The target is a KdsC family phosphatase from Pseudomonadota, and the sequence used may be just one domain of the protein. The binding site is a mixed surface of loops, short strands and helices, with hydrophobic side chains lying among charged groups and exposed backbone.

Target sequence: MTDVDGVLTNGYLYYTEQGESLKCFHARDGLGIRMLIEAGVHIAVISGRDSSVLRRRLADLGIYNYRLGVKDKKAACIEIMTELAIKKNNVLTVGDDTIDLPAFSCCGLSVAVADAPEYIKSVADITLRTCGGDGAFRELSDMILESKGKRDVYAHPDVFLSHIKSIQQ

Starting binder: SRPMRRFRRKTLRFLKKGIDDPDFDDRNRRLMRRLYDVLKPIFDGGDENFEEARRIILAALPELSPVAQIAFLYLMDDYERAQ

The starting design was a helical minibinder of 83 residues that met the target through helix 1, helix 4 and two loops. Below, residues numbered up to 83 are the binder's, and all higher numbers are the target's. Every complex was modelled, so structures and binding outcomes alike are predictions, not measurements. Each mutant was compared with the parent sequence, meaning the best design up to that point.

## Mutant 1: helix 4 and its preceding loop

With S65L, L73I and Y74L, the binder ranked lower than the start. Tyr74 had hydrogen-bonded to the target's Glu139 and to the backbone of Thr127 and Arg129. Leucine, lacking a polar tip, kept only packing against Ile126 and Met143. Leu65 still rested on Asn89 and Ile73 added Met143, which apparently did not compensate.

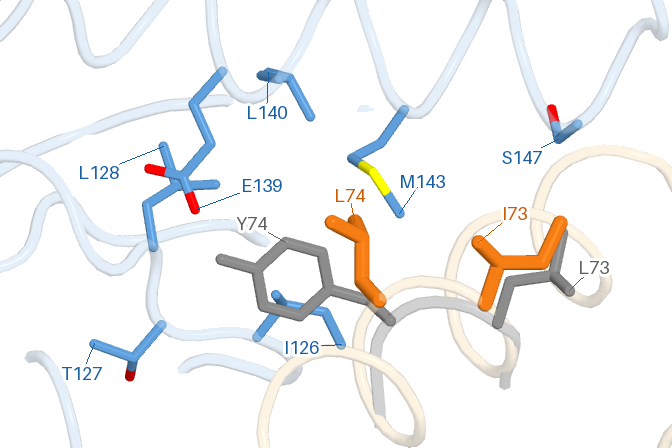
Y74L and L73I near target Ile126, Glu139 and Met143, with old side chains gray, new ones orange and target residues blue. Only one of the repeated predictions is pictured each time, with dashes for its possible hydrogen bonds; only those that persist from model to model count as bonds in the text.

## Mutant 2: positions 28, 65 and 74

Predicted affinity rose with N28A, S65D and Y74R, and this became the parent sequence. Arg74 kept the packing on Ile126 and Met143 and the bond to Thr127's backbone, while forming a salt bridge with Glu139. That pairing plausibly outweighed its closeness to the target's positive Arg129. Asp65 added a hydrogen bond to Asn89 and may share the credit. Position 28, in helix 2, made no steady contact.

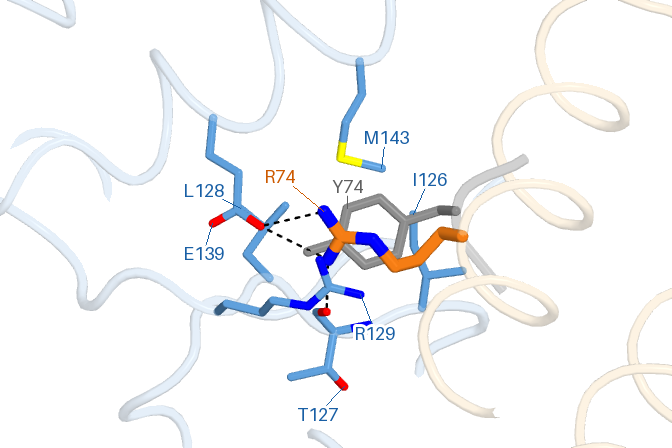
Y74R beside target Ile126, Thr127, Arg129, Glu139 and Met143.

## Mutant 3: along helix 4

The combination of I70Y, R74N and D78G ranked far worse. Tyr70 reached more of the target's hydrophobic patch, adding Leu92, Leu140 and Met143 to Leu109 and Ile144. However, the short Asn74 touched only Ile126, and Gly78 gave up a salt bridge with Arg129. Losing both charge pairs probably mattered, and glycine may also have loosened the helix.

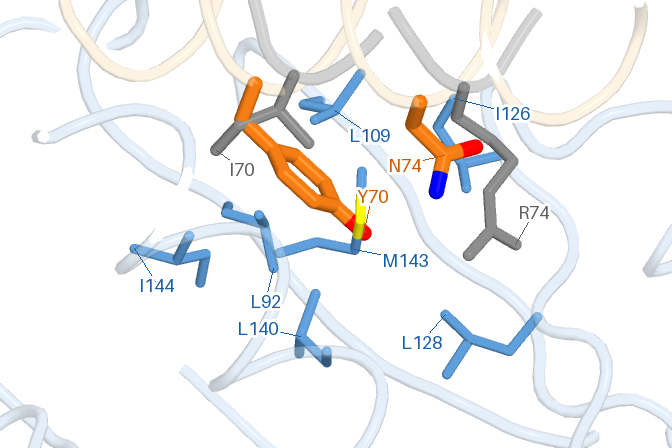
I70Y and R74N among target Leu92, Leu109, Ile126, Met143 and Ile144.

## Mutant 4: around the start of helix 4

D65M with Q69W lowered predicted affinity. Met65 lay against Asn89 without aspartate's hydrogen bond. Trp69 packed on Arg151, where glutamine had only grazed Ser147, but this seemed a poor exchange for the polar contact.

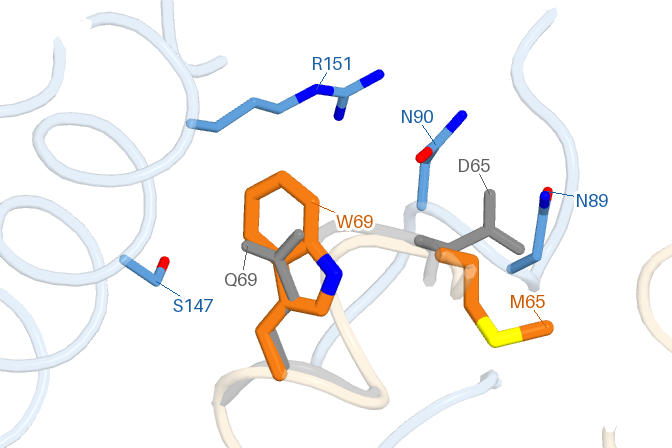
D65M and Q69W near target Asn89, Ser147 and Arg151.

## Mutant 5: positions 23 and 81

The mutant carrying D23P and R81E ranked lower. Glu81 removed a like-charge approach to Arg129 but formed no salt bridge with it. Pro23 still touched Lys88, while neighbouring Asp21 and Phe24 lost their packing there, suggesting that proline distorted the loop after helix 1.

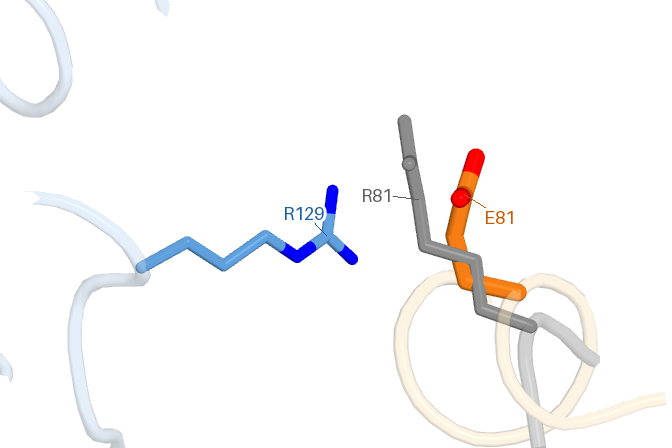
R81E beside target Arg129.

## Mutant 6: helices 1, 2 and 4

Predicted affinity fell sharply with K10N, A28N, D78W and R81Q. Lys10, in helix 1, had bonded to the backbone of Lys121, Ser122 and Ala124, where a target helix ends and its exposed carbonyls suit a positive amine. The shorter asparagine made no steady contact, and neither did Asn28. Trp78 forfeited the Arg129 salt bridge, although Gln81 hydrogen-bonded to that residue. Either loss could have contributed.

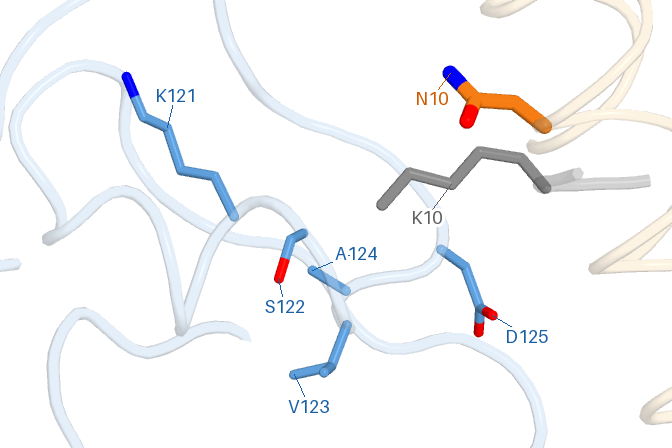
K10N facing target Lys121, Ser122 and Ala124.

## Mutant 7: positions 13 and 28

R13Q and A28G left the ranking about level, and the parent sequence was kept. Arg13 had bonded to Ser122's backbone and packed on Val123, whereas glutamine only brushed that stretch. Position 28 stayed clear of the target. Arg13's contacts therefore appeared to be minor ones.

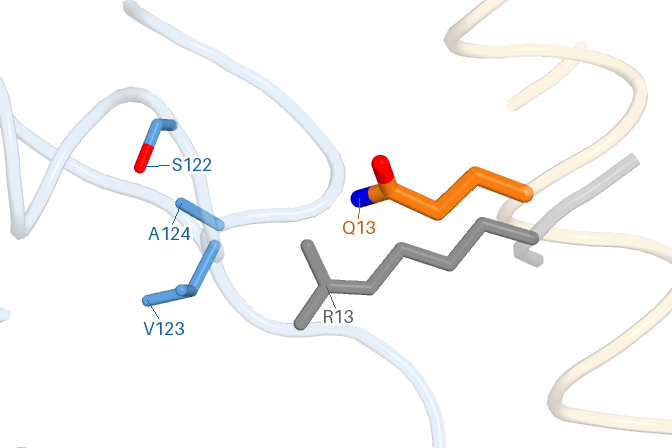
R13Q beside target Ser122, Val123 and Ala124.

## Mutant 8: helices 1 and 4

Introducing F14L and A71W gave a worse rank. Leu14 lost phenylalanine's contact with Asp125, while Trp71 packed on Leu109, Asp125 and Ile126, which alanine had hardly reached. Lys10 also lost all its backbone bonds, so the bulky indole may have pushed helix 1 out of place.

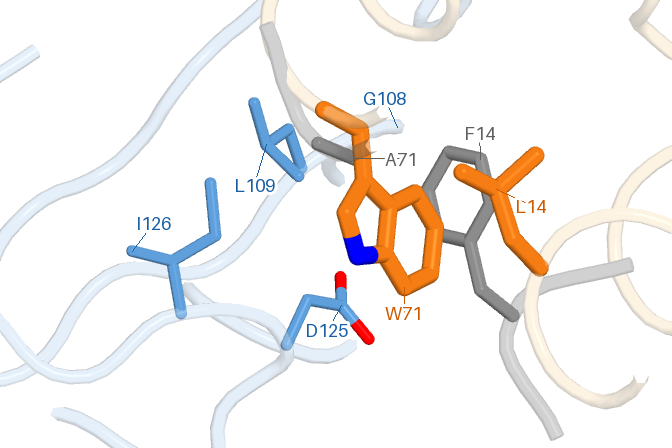
A71W and F14L near target Leu109, Asp125 and Ile126.

## Mutant 9: positions 10, 65 and 70

K10F, D65I and I70A together ranked far lower. The replacements removed Lys10's amine, Asp65's hydrogen-bonding group and most of the side chain that had covered Leu109 and Ile144. No reliable bound arrangement emerged, so new contacts could not explain the result.

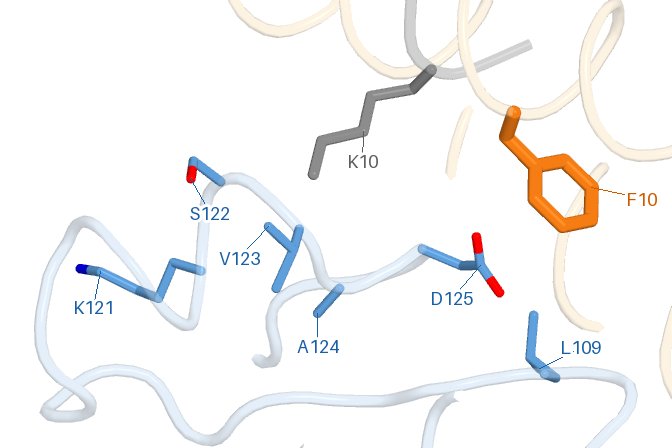
K10F near target Lys121, Ser122 and Ala124.

## Mutant 10: positions 74 and 81

Under R74Y and R81Q, predicted affinity fell. Tyr74 recovered its original packing and hydrogen bonds, but met Glu139 with a neutral hydroxyl in place of a salt bridge. Gln81 scarcely reached Arg129. This suggested a preference for charge at position 74, without isolating it.

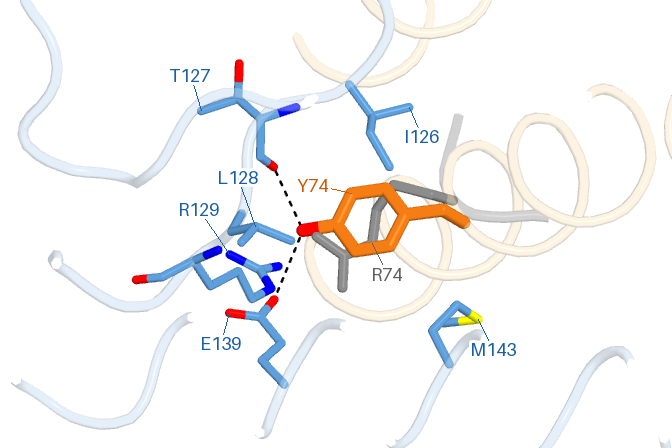
R74Y beside target Thr127, Arg129 and Glu139.

## Mutant 11: positions 13, 71 and 78

A much worse rank followed R13Q, A71E and D78Y. Glu71 placed a carboxylate against hydrophobic Leu109, while Gln13 and Tyr78 made no steady contact. The binder shifted, and Lys10's backbone bonds vanished. Since R13Q had been tolerated earlier, the misplaced charge and the lost Asp78 salt bridge were likelier causes.

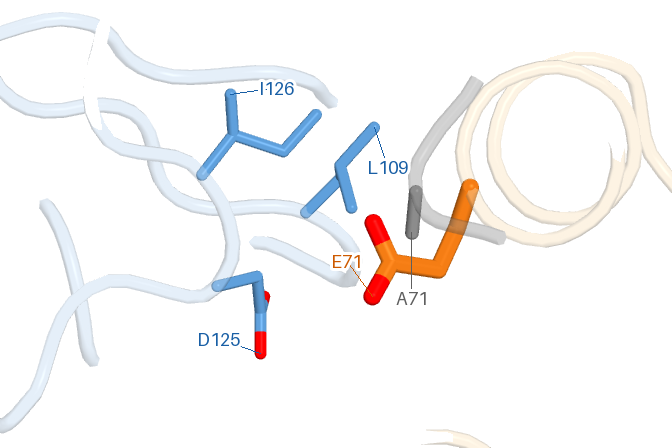
A71E near target Leu109, Asp125 and Ile126.

## Mutant 12: positions 65, 74 and 81

D65Q, R74Y and R81W brought a large drop in predicted affinity. Tyr74 again lacked the Glu139 salt bridge, and Trp81 simply packed on Arg129. Gln65, though polar, lost the hydrogen bond to Asn89. The drop exceeded that of mutant 10, pointing to an added cost from Gln65, Trp81 or both.

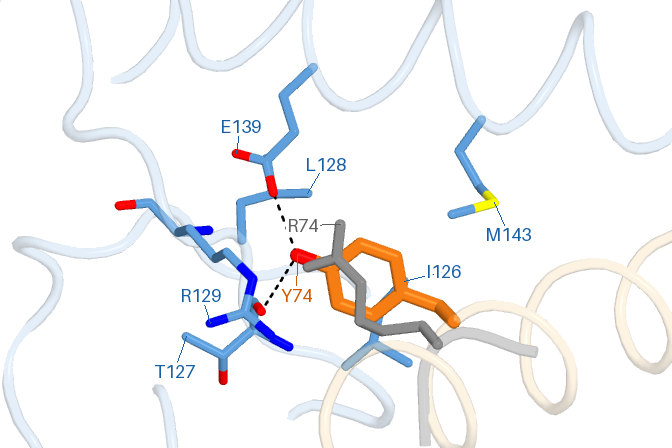
R74Y among target Ile126, Arg129, Glu139 and Met143.

## Mutant 13: the middle of helix 4

Pairing I70A with R74Y ranked lower. Ala70 withdrew from Leu109 and Ile144 and only skimmed Met143 and Ser147, presumably leaving the patch underfilled. Tyr74 hydrogen-bonded to Arg129, Glu139 and Thr127's backbone, again without a charge pair. The two effects could not be separated.

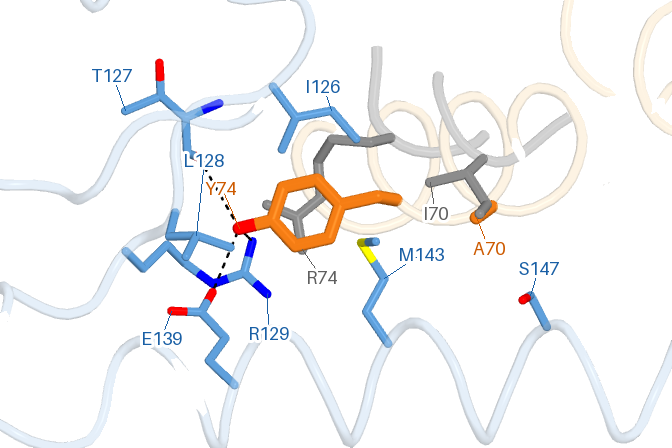
R74Y and I70A near target Ile126, Glu139, Met143 and Ser147.

## Mutant 14: positions 19 and 67

The mutant with I19V and V67N ranked higher and became the parent sequence. Val67, early in helix 4, had only packed against the target. Asparagine kept the Leu109 contact, and its amide bonded to the backbone of Asn89 and Val91. Nearby, the binder's Asp23 and Asp25 gained backbone hydrogen bonds with Lys88 and Asn89, respectively. Position 19, in helix 1, had no steady contact, making Asn67 the likelier contributor.

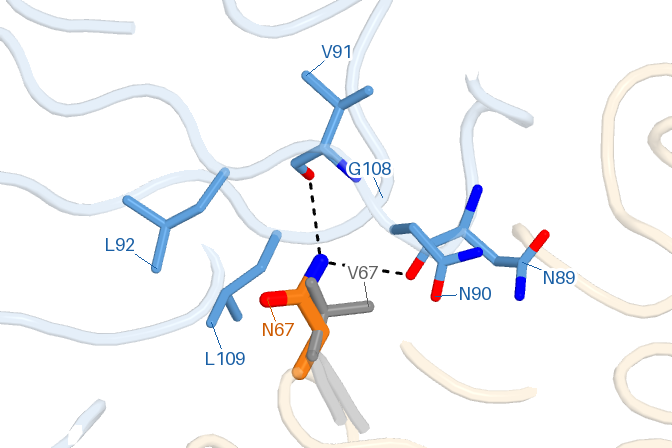
V67N beside target Asn89, Val91 and Leu109.

## Mutant 15: positions 23 to 25 and 66

D23L, F24Y, D25E and P66A raised predicted affinity, and all were carried forward. The longer Glu25 kept aspartate's bonds to Asn89, added one to Asn90 and packed on Lys87, a plausible source of the gain. Leu23 retained the backbone pairing with Lys88. Tyr24 stayed on Lys88 and Asn89 but left Gly108, and Ala66 lost proline's contact with Lys148.

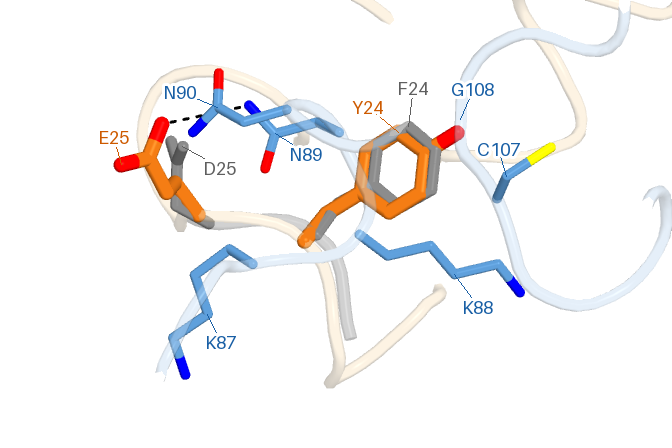
D25E and F24Y along target Lys87, Lys88, Asn89 and Asn90.

## Mutant 16: positions 23, 24, 69 and 71

With L23D, Y24L, Q69S and A71T, the design ranked much lower. Asp23 and Leu24 largely let go of Lys88, and Glu25's backbone bond to Asn89 disappeared. Ser69 gained a hydrogen bond to Arg151, while Thr71 remained marginal. Aspartate at 23 had paired with Lys88 in mutant 14, so losing the aromatic ring at 24 may have unseated the loop.

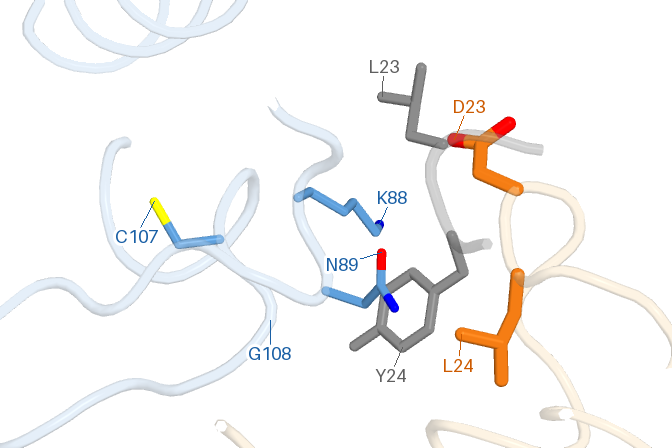
Y24L and L23D near target Lys88 and Asn89.

## Mutant 17: positions 24 and 25

Predicted affinity fell steeply after Y24R and E25I. Ile25 lost all of glutamate's contacts. Arg24 touched only Asn89, perhaps repelled by Lys88, and both Asp21 and Leu23 lost their hold on that lysine. The loop's polar network seemed to have come apart.

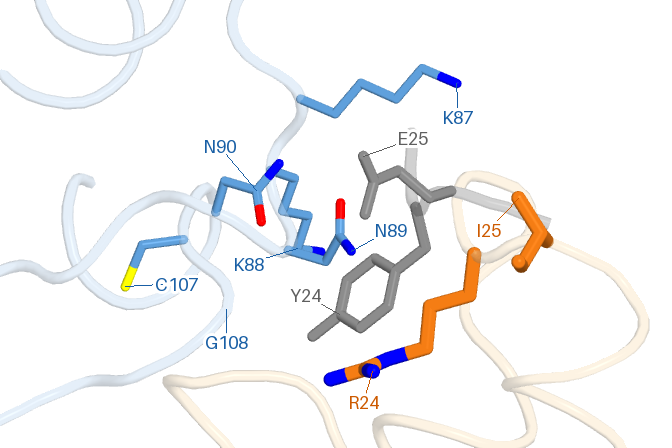
E25I and Y24R near target Lys87, Lys88, Asn89 and Asn90.

## The resulting design

Mutant 15 was the best overall, ranking far above the start with a confidently modelled interface. It carried I19V, D23L, F24Y, D25E, N28A, S65D, P66A, V67N and Y74R.

Final binder: SRPMRRFRRKTLRFLKKGVDDPLYEDRARRLMRRLYDVLKPIFDGGDENFEEARRIILAALPELDANAQIAFLRLMDDYERAQ

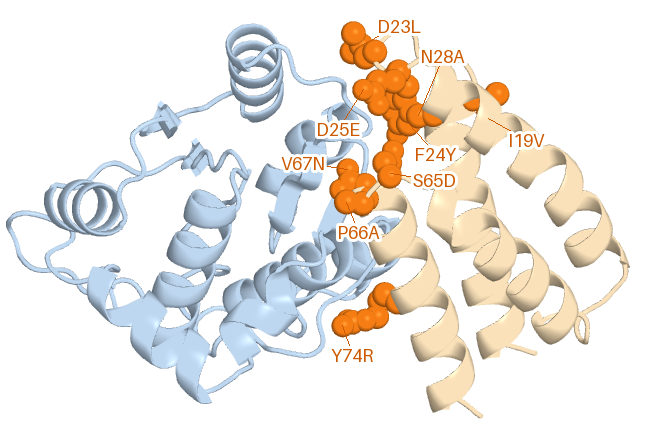
The final complex, with the target pale blue, the binder pale orange and side chains that differ from the start as orange spheres.

## What the target wants

Because replacements always came in groups, preferences at single positions remain inferences. The predictions favored a modest hydrophobic contact surrounded by well-placed polar groups. On helix 4, that meant Ile70 over the target's Leu109 and Ile144, a small residue at 71, Arg74 reaching Glu139 and Thr127's backbone, and Asp78 pairing with Arg129. On helix 1, Lys10 capped the backbone from Lys121 to Ala124, while Arg13 appeared replaceable.

Along the target's Lys87 to Val91 stretch, the predictions favored hydrogen-bonding side chains on the binder, namely Glu25, Asp65 and Asn67, with an aromatic ring at 24 against Lys88. They disfavored mutants with hydrophobic residues at 10, 25, 65 or 74, bulk or charge at 71, proline at 23, or no acid at 78. Extra packing never rescued a mutant that had lost key polar contacts.